# Fitting a minibinder to a bacterial peptidase domain

Where oily side chains lie among charges of both signs, a binder must cover the nonpolar surface without stranding a charge away from water. Such a site was presented by a bacterial peptidase S24/S26A/S26B/S26C domain-containing protein. All structures and binding changes described here came from computation, and none was checked by experiment.

Target: MLRLPKYLWFVRMKVNKIVELKTLYSFEAPVFDAHGTAGTSQSAELKNKLDLNSYLAPFPGETYLVKVSGESMINEGIYDGDILVVNKRDRPVDGKVVIASLNGEMAVKTYRDIHGVIYLFSANDKFLPIEIKPFWEFEIQGVVKHVIHAV

Starting minibinder: SLEALVREMERLAEQIKGVILRAVPEKGNIYVLLDADPSVDVDLSAFEIGENGRPGLRLNEDELPESIAKARRGIAALRAALAAQ

Structure prediction before any mutation:
């Protein structure tokens, strides 16, 4: 019987680094709402400003940045090398993408609560979901709020 | 039907001491997840191996001939395990 090593079994989208977000300065930038179609084009001027820290992390003491690797969440638009903005205080709701710890291993998963039983899904349906058993070391480390993807 | 084959697997698993089987429908798939005590002789070659090393099956309506074949192999493995008890 062929088996993957135990540690590889829990890490399809690996959490490489966890950094607490600390906001020392506002980071504000213009947002252009470009309607580039004929007869309607007017870029939004700089008066549509977004403070990036407030947008990504309205509660900075609850926010972490998590760098990930792997491709098990590709159907959620989360790719190798992405940075996830994670709120550690949000309660997971069915269907949310979370950072989960299972028996000491961290991974990015879709959280499902089906009739009181917790399942962790990959956003790649070739992989079987994991049913969480009551006596496992299982913890939701946070809910993913945003994906920062470099092109 | 794929649902009927899954129900048969559930029925068989309920009769096998030391086996728990869960059928989880999700986005066009039916995931069959198997937990078996080590003392139970289940032919694990009939199953796919999940990320955590646990056996199961992914069944999908869009791959119906393959899914039926998987389900029938799972049923055969469960019948054999039940007969061995």
């Amino acid at each position: 019987m062929l088996r993957l090593p135990k540690y590889l079994w829990f890490v399809r989208m690996k959490v490489n680094k966890i950094v607490e977000l600390k906001t020392l300065y506002s980071f504000e930038a213009p947002v252009f709402d470009a309607h580039g179609t004929a007869g309607t084009s007017q870029s939004a001027e700089l008066k549509n400003k977004l403070d990036l820290n407030s947008y990504l992390a309205p509660f900075p003491g609850e926010t972490y940045l998590v760098k990930v690797s792997g491709e098990s969440m590709i159907n959620e638009g989360i790719y190798d090398g992405d940075i996830l903005v994670v709120n550690k205080r949000d309660r997971p709701v069915d269907g949310k993408v979370v950072i989960a710890s299972l028996n000491g291993e961290m991974a990015v998963k879709t959280y499902r609560d089906i009739h009181g039983v917790i399942y962790l899904f990959s956003a790649n349906d070739k992989f079987l979901p994991i049913e969480i058993k009551p006596f496992w070391e299982f913890e939701i480390q946070g809910v993913v709020k945003h994906v920062i993807h470099a092109v | 039907s794929l649902e009927a084959l899954v129900r048969e697997m559930e029925r068989l698993a309920e009769q096998i001491k030391g086996v728990i089987l869960r059928a989880v429908p999700e986005k066009g798939n039916i995931y069959v997840l198997l937990d078996a005590d080590p003392s139970v002789d289940v032919d694990l070659s009939a199953f796919e191996i999940g990320e955590n090393g646990r056996p199961g099956l992914r069944l999908n309506e869009d791959e119906l001939p393959e899914s039926i074949a998987k389900a029938r192999r799972g049923i055969a493995a469960l019948r054999a395990a039940l007969a061995a008890q």

In the first working design, binder V24, Y31 and L33 covered a patch formed by target Y119, F121, L128 and P129. Around it, binder R22, E26, D35, E51 and R58 paired with target E131, R112, K133, K109 and D125, respectively.

## L33→V + E51→K + R54→N

This mutant was predicted to destabilize the complex severely, and no reliable binding arrangement emerged. Valine shortened a strand contact with target Y119 and P129, lysine reversed the loop charge paired with K109, and asparagine replaced an arginine resting against W136. Any could have contributed, and the starting design was kept.

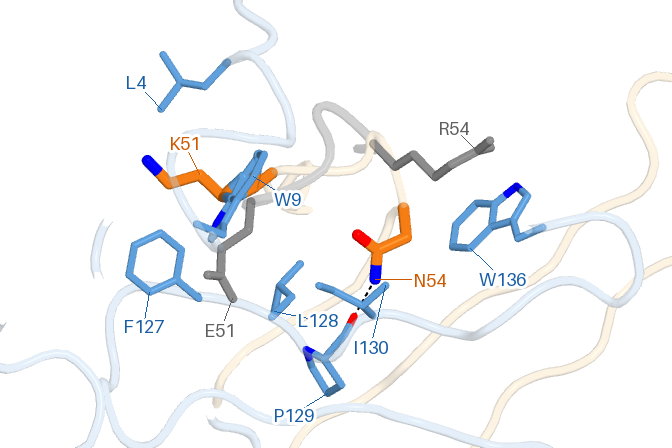
E51→K and R54→N near target F127 and W136, with old side chains gray, new ones orange and target residues blue. In every panel, a dashed line is a polar contact in that particular model; the discussion ignores those that don't recur across predictions.

## I20→T + N52→E

The pair gave a predicted gain and became the working design. Strand position 20 had no lasting target contact, while loop residue E52 lay against target I130 as asparagine had. Binder R54 left target W136 for a salt bridge with E131, a rearrangement that may have helped.

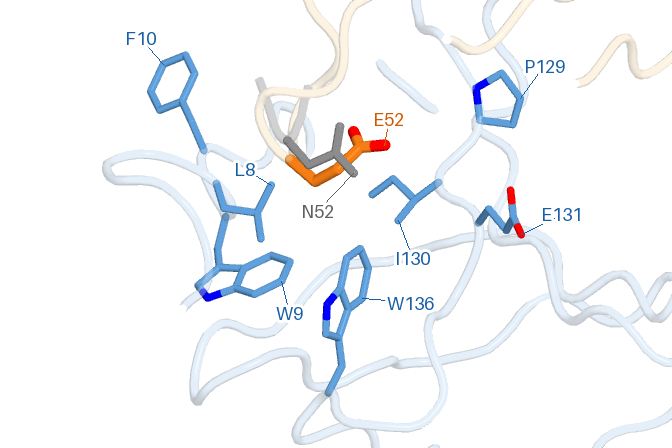
N52→E near target I130 and W136.

## E26→Q + E51→F

These substitutions were expected to reduce affinity and were dropped. Glutamine turned the salt bridge with target R112 into a hydrogen bond. Phenylalanine abandoned target K109 and S122 for W9, L102, I130 and W136, suggesting that the new nonpolar contacts did not repay the lost ion pairs.

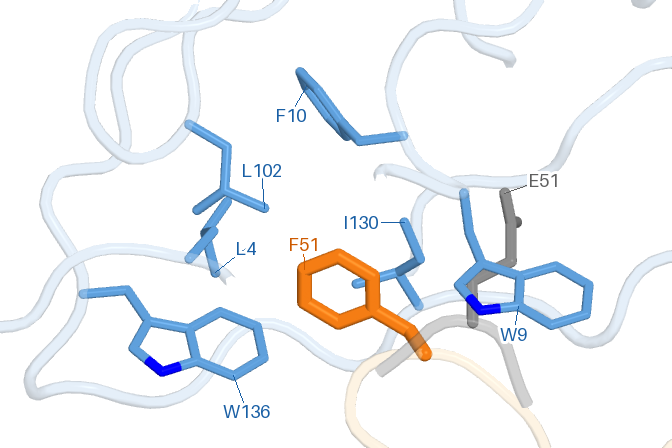
E51→F near target W9, L102, I130 and W136, with the old binder overlaid on the new pose.

## K27→D + N29→S + G56→H

A large predicted loss followed, without a credible model of the complex. The original binder residues had only grazed target E76, D125 and L128, respectively. Aspartate may have repelled E76, or histidine may have crowded L128. None was retained.

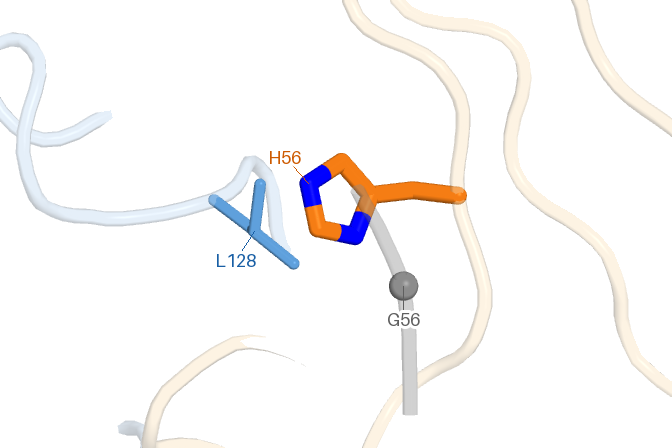
G56→H beside target L128.

## L2→I + R54→Q + E61→A

Predicted affinity was essentially unchanged, and the working design stood. Binder positions 2 and 61 made no persistent target contact. Glutamine gave up the salt bridge with target E131 but also removed a positive charge near K133, effects that may have cancelled as the binder shifted.

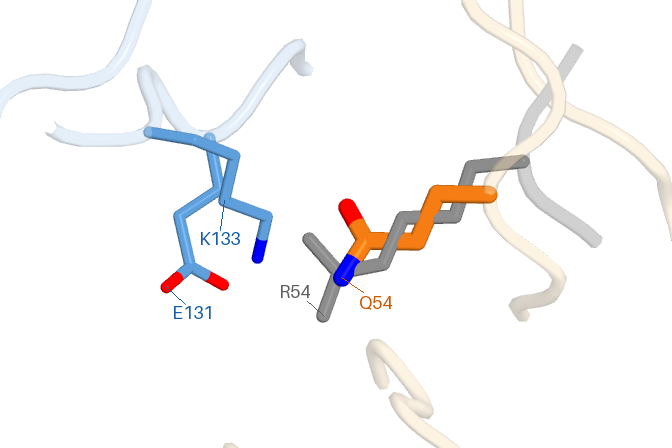
R54→Q near target E131 and K133.

## R22→W + E48→G

This combination was predicted to destabilize the complex greatly and was discarded. Tryptophan hydrogen-bonded to target Y119 and E131 but could not reproduce arginine's ion pair, while glycine removed a glancing strand contact with L128. The binder moved, and its E51 and R54 lost their salt bridges with target K109 and E131.

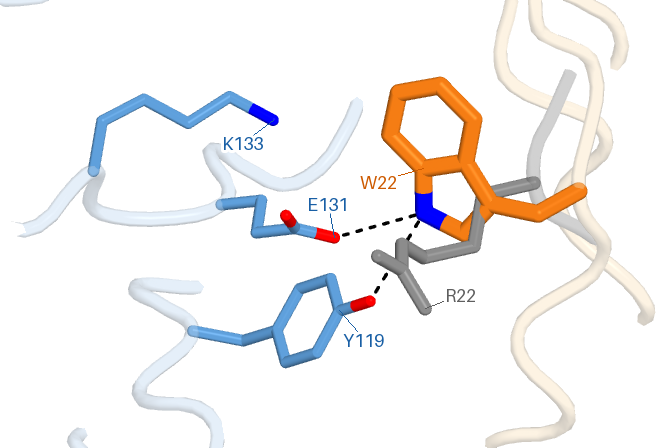
R22→W near target Y119 and E131.

## R54→N + G56→L

Affinity was expected to fall sharply, and no dependable pose was found, so neither substitution was kept. Both lay in the fourth strand. Asparagine removed the charge paired with target E131, and leucine probably demanded more room beside L128 than glycine had left.

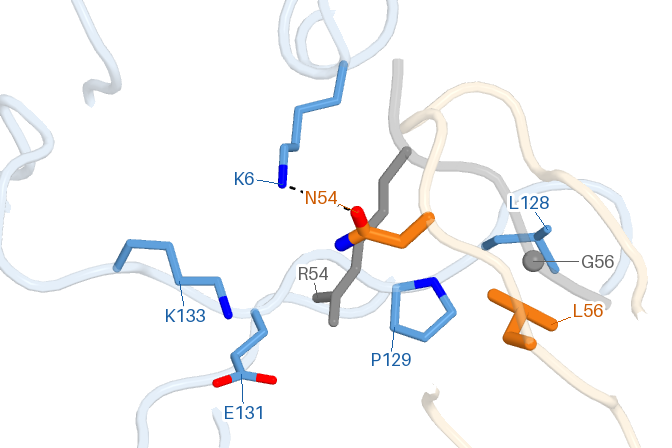
R54→N and G56→L near target L128, E131 and K133.

## E48→D + G53→I

The mutant was set aside after a large predicted loss. Aspartate still skimmed target L128, and isoleucine brushed P5 and K6 where glycine had made no lasting contact. The binder shifted, separating its E51 from target K109 and its E52 from I130. The branched side chain may have strained the start of the fourth strand.

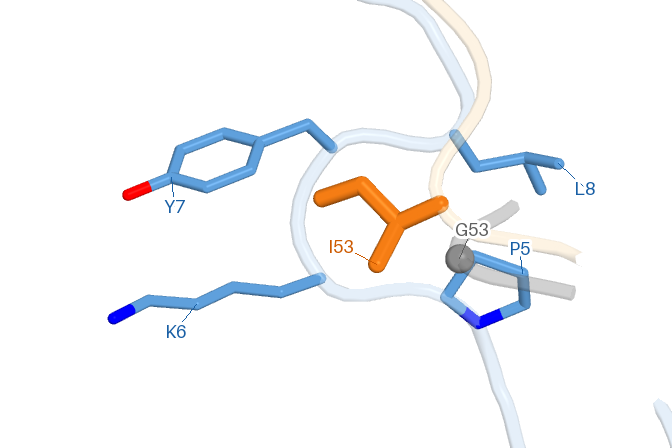
G53→I near target P5 and K6.

## R22→K + R54→F

Together these were expected to reduce affinity, and they were not adopted. Lysine preserved the salt bridge with target E131 but lost arginine's hydrogen bond and packing with Y119. Phenylalanine exchanged the pairing with E131 for contact with W136, apparently insufficient compensation.

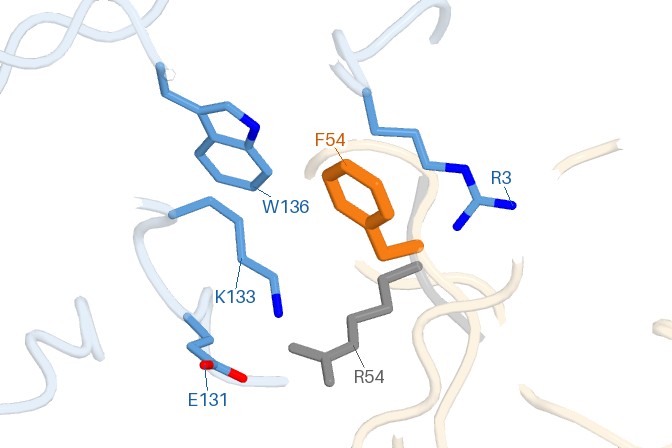
R54→F near target E131 and W136.

## E26→H + R54→Q + G74→A

This mutant was predicted to stabilize the complex and became the working design. Histidine replaced the salt bridge to target R112 with a hydrogen bond and close packing, while keeping F121. Glutamine hydrogen-bonded to target E131 without placing a positive charge near K133. Alanine, away from the interface, may have steadied the second helix. Since R54→Q had appeared in a neutral mutant, it could not be credited alone.

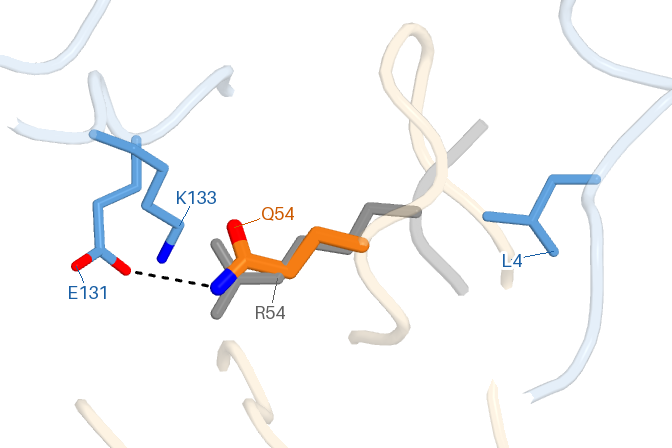
R54→Q beside target E131 and K133.

## V24→W + D37→L

A steep predicted loss ruled out this pair. Tryptophan extended valine's contacts with target Y119 and F121 to I114 and P129, while loop position 37 stayed clear of the target. Binder Q54 switched from the side chain of target E131 to its backbone. The contacts did not readily explain so large a loss.

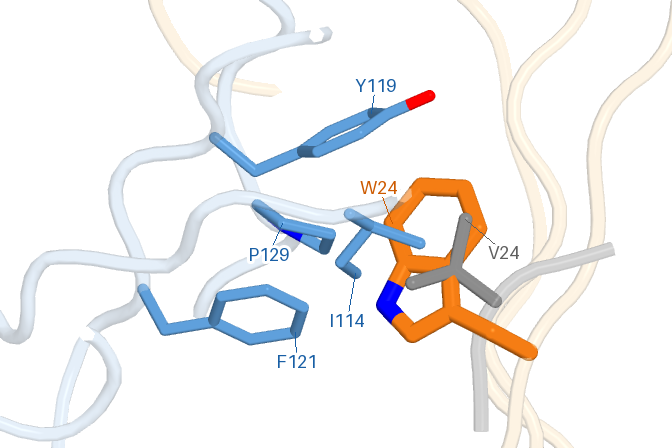
V24→W among target I114, Y119, F121 and P129.

## L44→Q + E52→H

The substitutions were predicted to destabilize the complex and were rejected. Loop position 44 had no regular target partner. In the current working design, E52 paired with target R12 and lay against L102, I130 and W136, whereas histidine kept only I130. Binder E51 also lost its bridge to R12, suggesting that this basic region preferred an acidic loop.

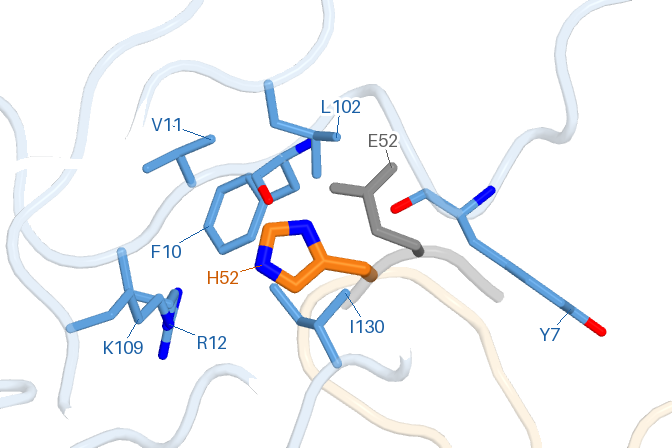
E52→H near target R12, L102 and I130.

## A36→G + I49→V

These were expected to reduce affinity markedly and went no further. Glycine came within marginal reach of target L2 and L4, and valine met W9 where isoleucine had skimmed L128. The binder shifted, and its Q54 lost the hydrogen bond to target E131. Trimming both strand residues may have loosened the sheet.

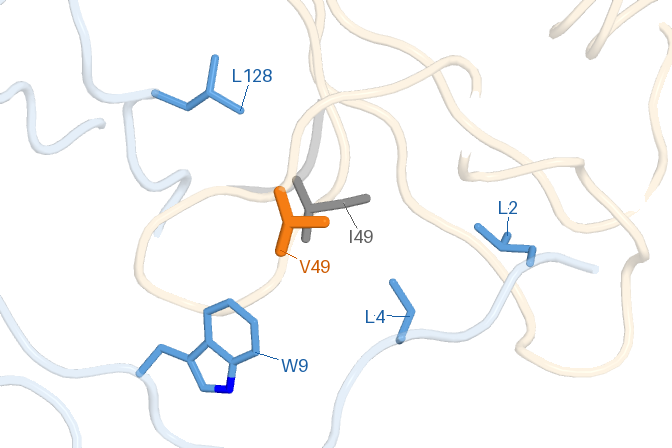
I49→V near target W9 and L128.

## Y31→M + Q54→Y

The result was a large predicted loss, leaving the working design in place. Methionine kept target F121 and P129 but missed L128, which the broad ring had covered. Tyrosine at 54 traded the hydrogen bond with target E131 for contact with W136, much as phenylalanine had, and the pose moved.

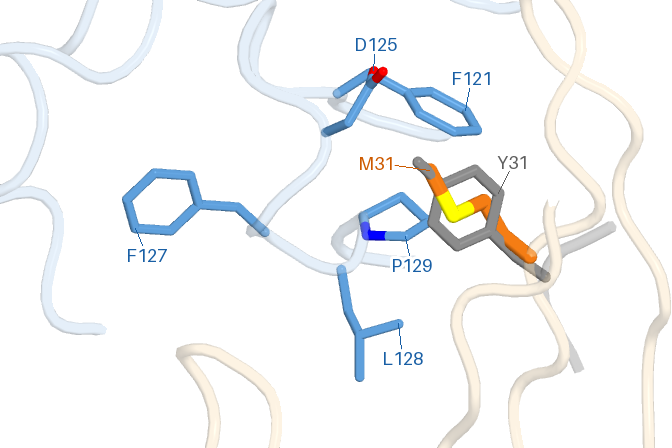
Y31→M near target F121, L128 and P129.

## K27→Y + D37→F + R58→K

Affinity was predicted to decline, and the mutant was dropped. Tyrosine forfeited the salt bridge that binder K27 now made with target E76, and position 37 remained uninvolved. Lysine lost arginine's packing and backbone hydrogen bond at target D125, which binder N29 also released. Charge alone apparently could not replace the forked guanidinium group.

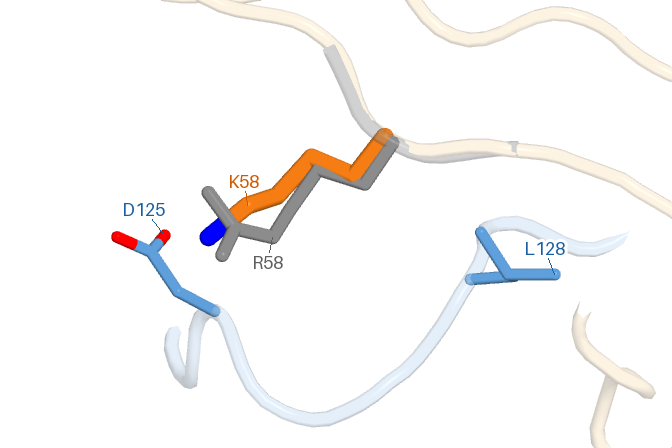
R58→K near target D125 and L128.

## Y31→R + A36→G + G56→P

This set was expected to destabilize the complex severely, yielded no trustworthy pose and was abandoned. Arginine put a charge where tyrosine had covered target F121, L128 and P129. Glycine and proline both tend to weaken strands, so the binder's fold may also have suffered.

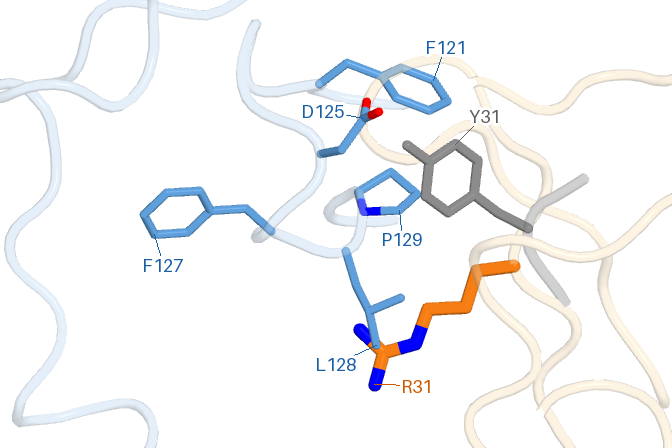
Y31→R near target F121, L128 and P129, with the mutant overlaid on the working design's pose.

## P25→R + G56→A

The pair was expected to enhance affinity and was carried forward. Arginine, like proline, only brushed target R112, though it restored a backbone NH to the first strand. Alanine turned glycine's marginal contact with target L128 into close packing. A methyl group plausibly fitted where histidine, leucine and proline had not, although none was tested alone.

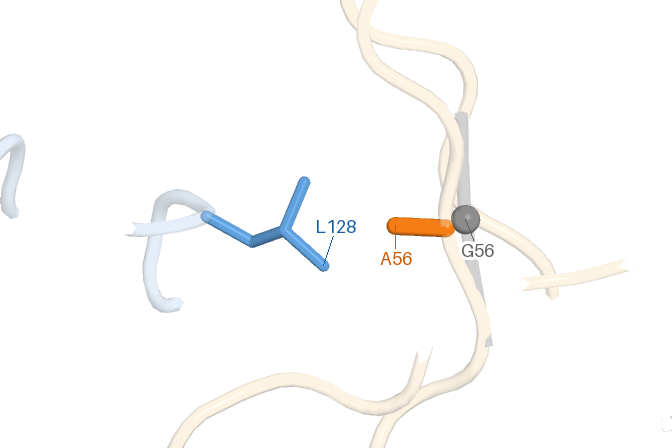
G56→A beside target L128.

## The resulting design

The best design combined I20→T + P25→R + E26→H + N52→E + R54→Q + G56→A + G74→A. It showed a large predicted gain over the start, with a confidently modelled interface.

Final minibinder: SLEALVREMERLAEQIKGVTLRAVRHKGNIYVLLDADPSVDVDLSAFEIGEEGQPALRLNEDELPESIAKARRAIAALRAALAAQ

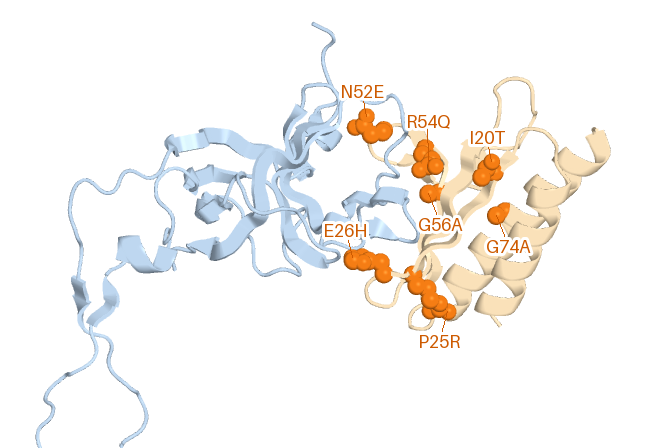
The final complex, with the target pale blue, the binder pale orange and substituted side chains as orange spheres.

## What the target preferred

The predictions favored a closely fitted center against target Y119, F121, L128 and P129: an aromatic ring at binder position 31, modest aliphatic groups at 24 and 33, and alanine at 56.

At the rim, they favored binder arginines at 22 and 58 for target E131 and D125, and glutamates at 51 and 52 for K109 and R12. Histidine at 26 suited target R112, and neutral glutamine at 54 suited E131 beside K133. Binder N29 and D35 supplied further polar contacts with target D125 and K133.

Mostly on the evidence of combined substitutions, the predictions disfavored bulk at binder positions 24, 53 and 56, aromatics or asparagine at 54, loss of the loop's acids, and new glycines or prolines in the strands.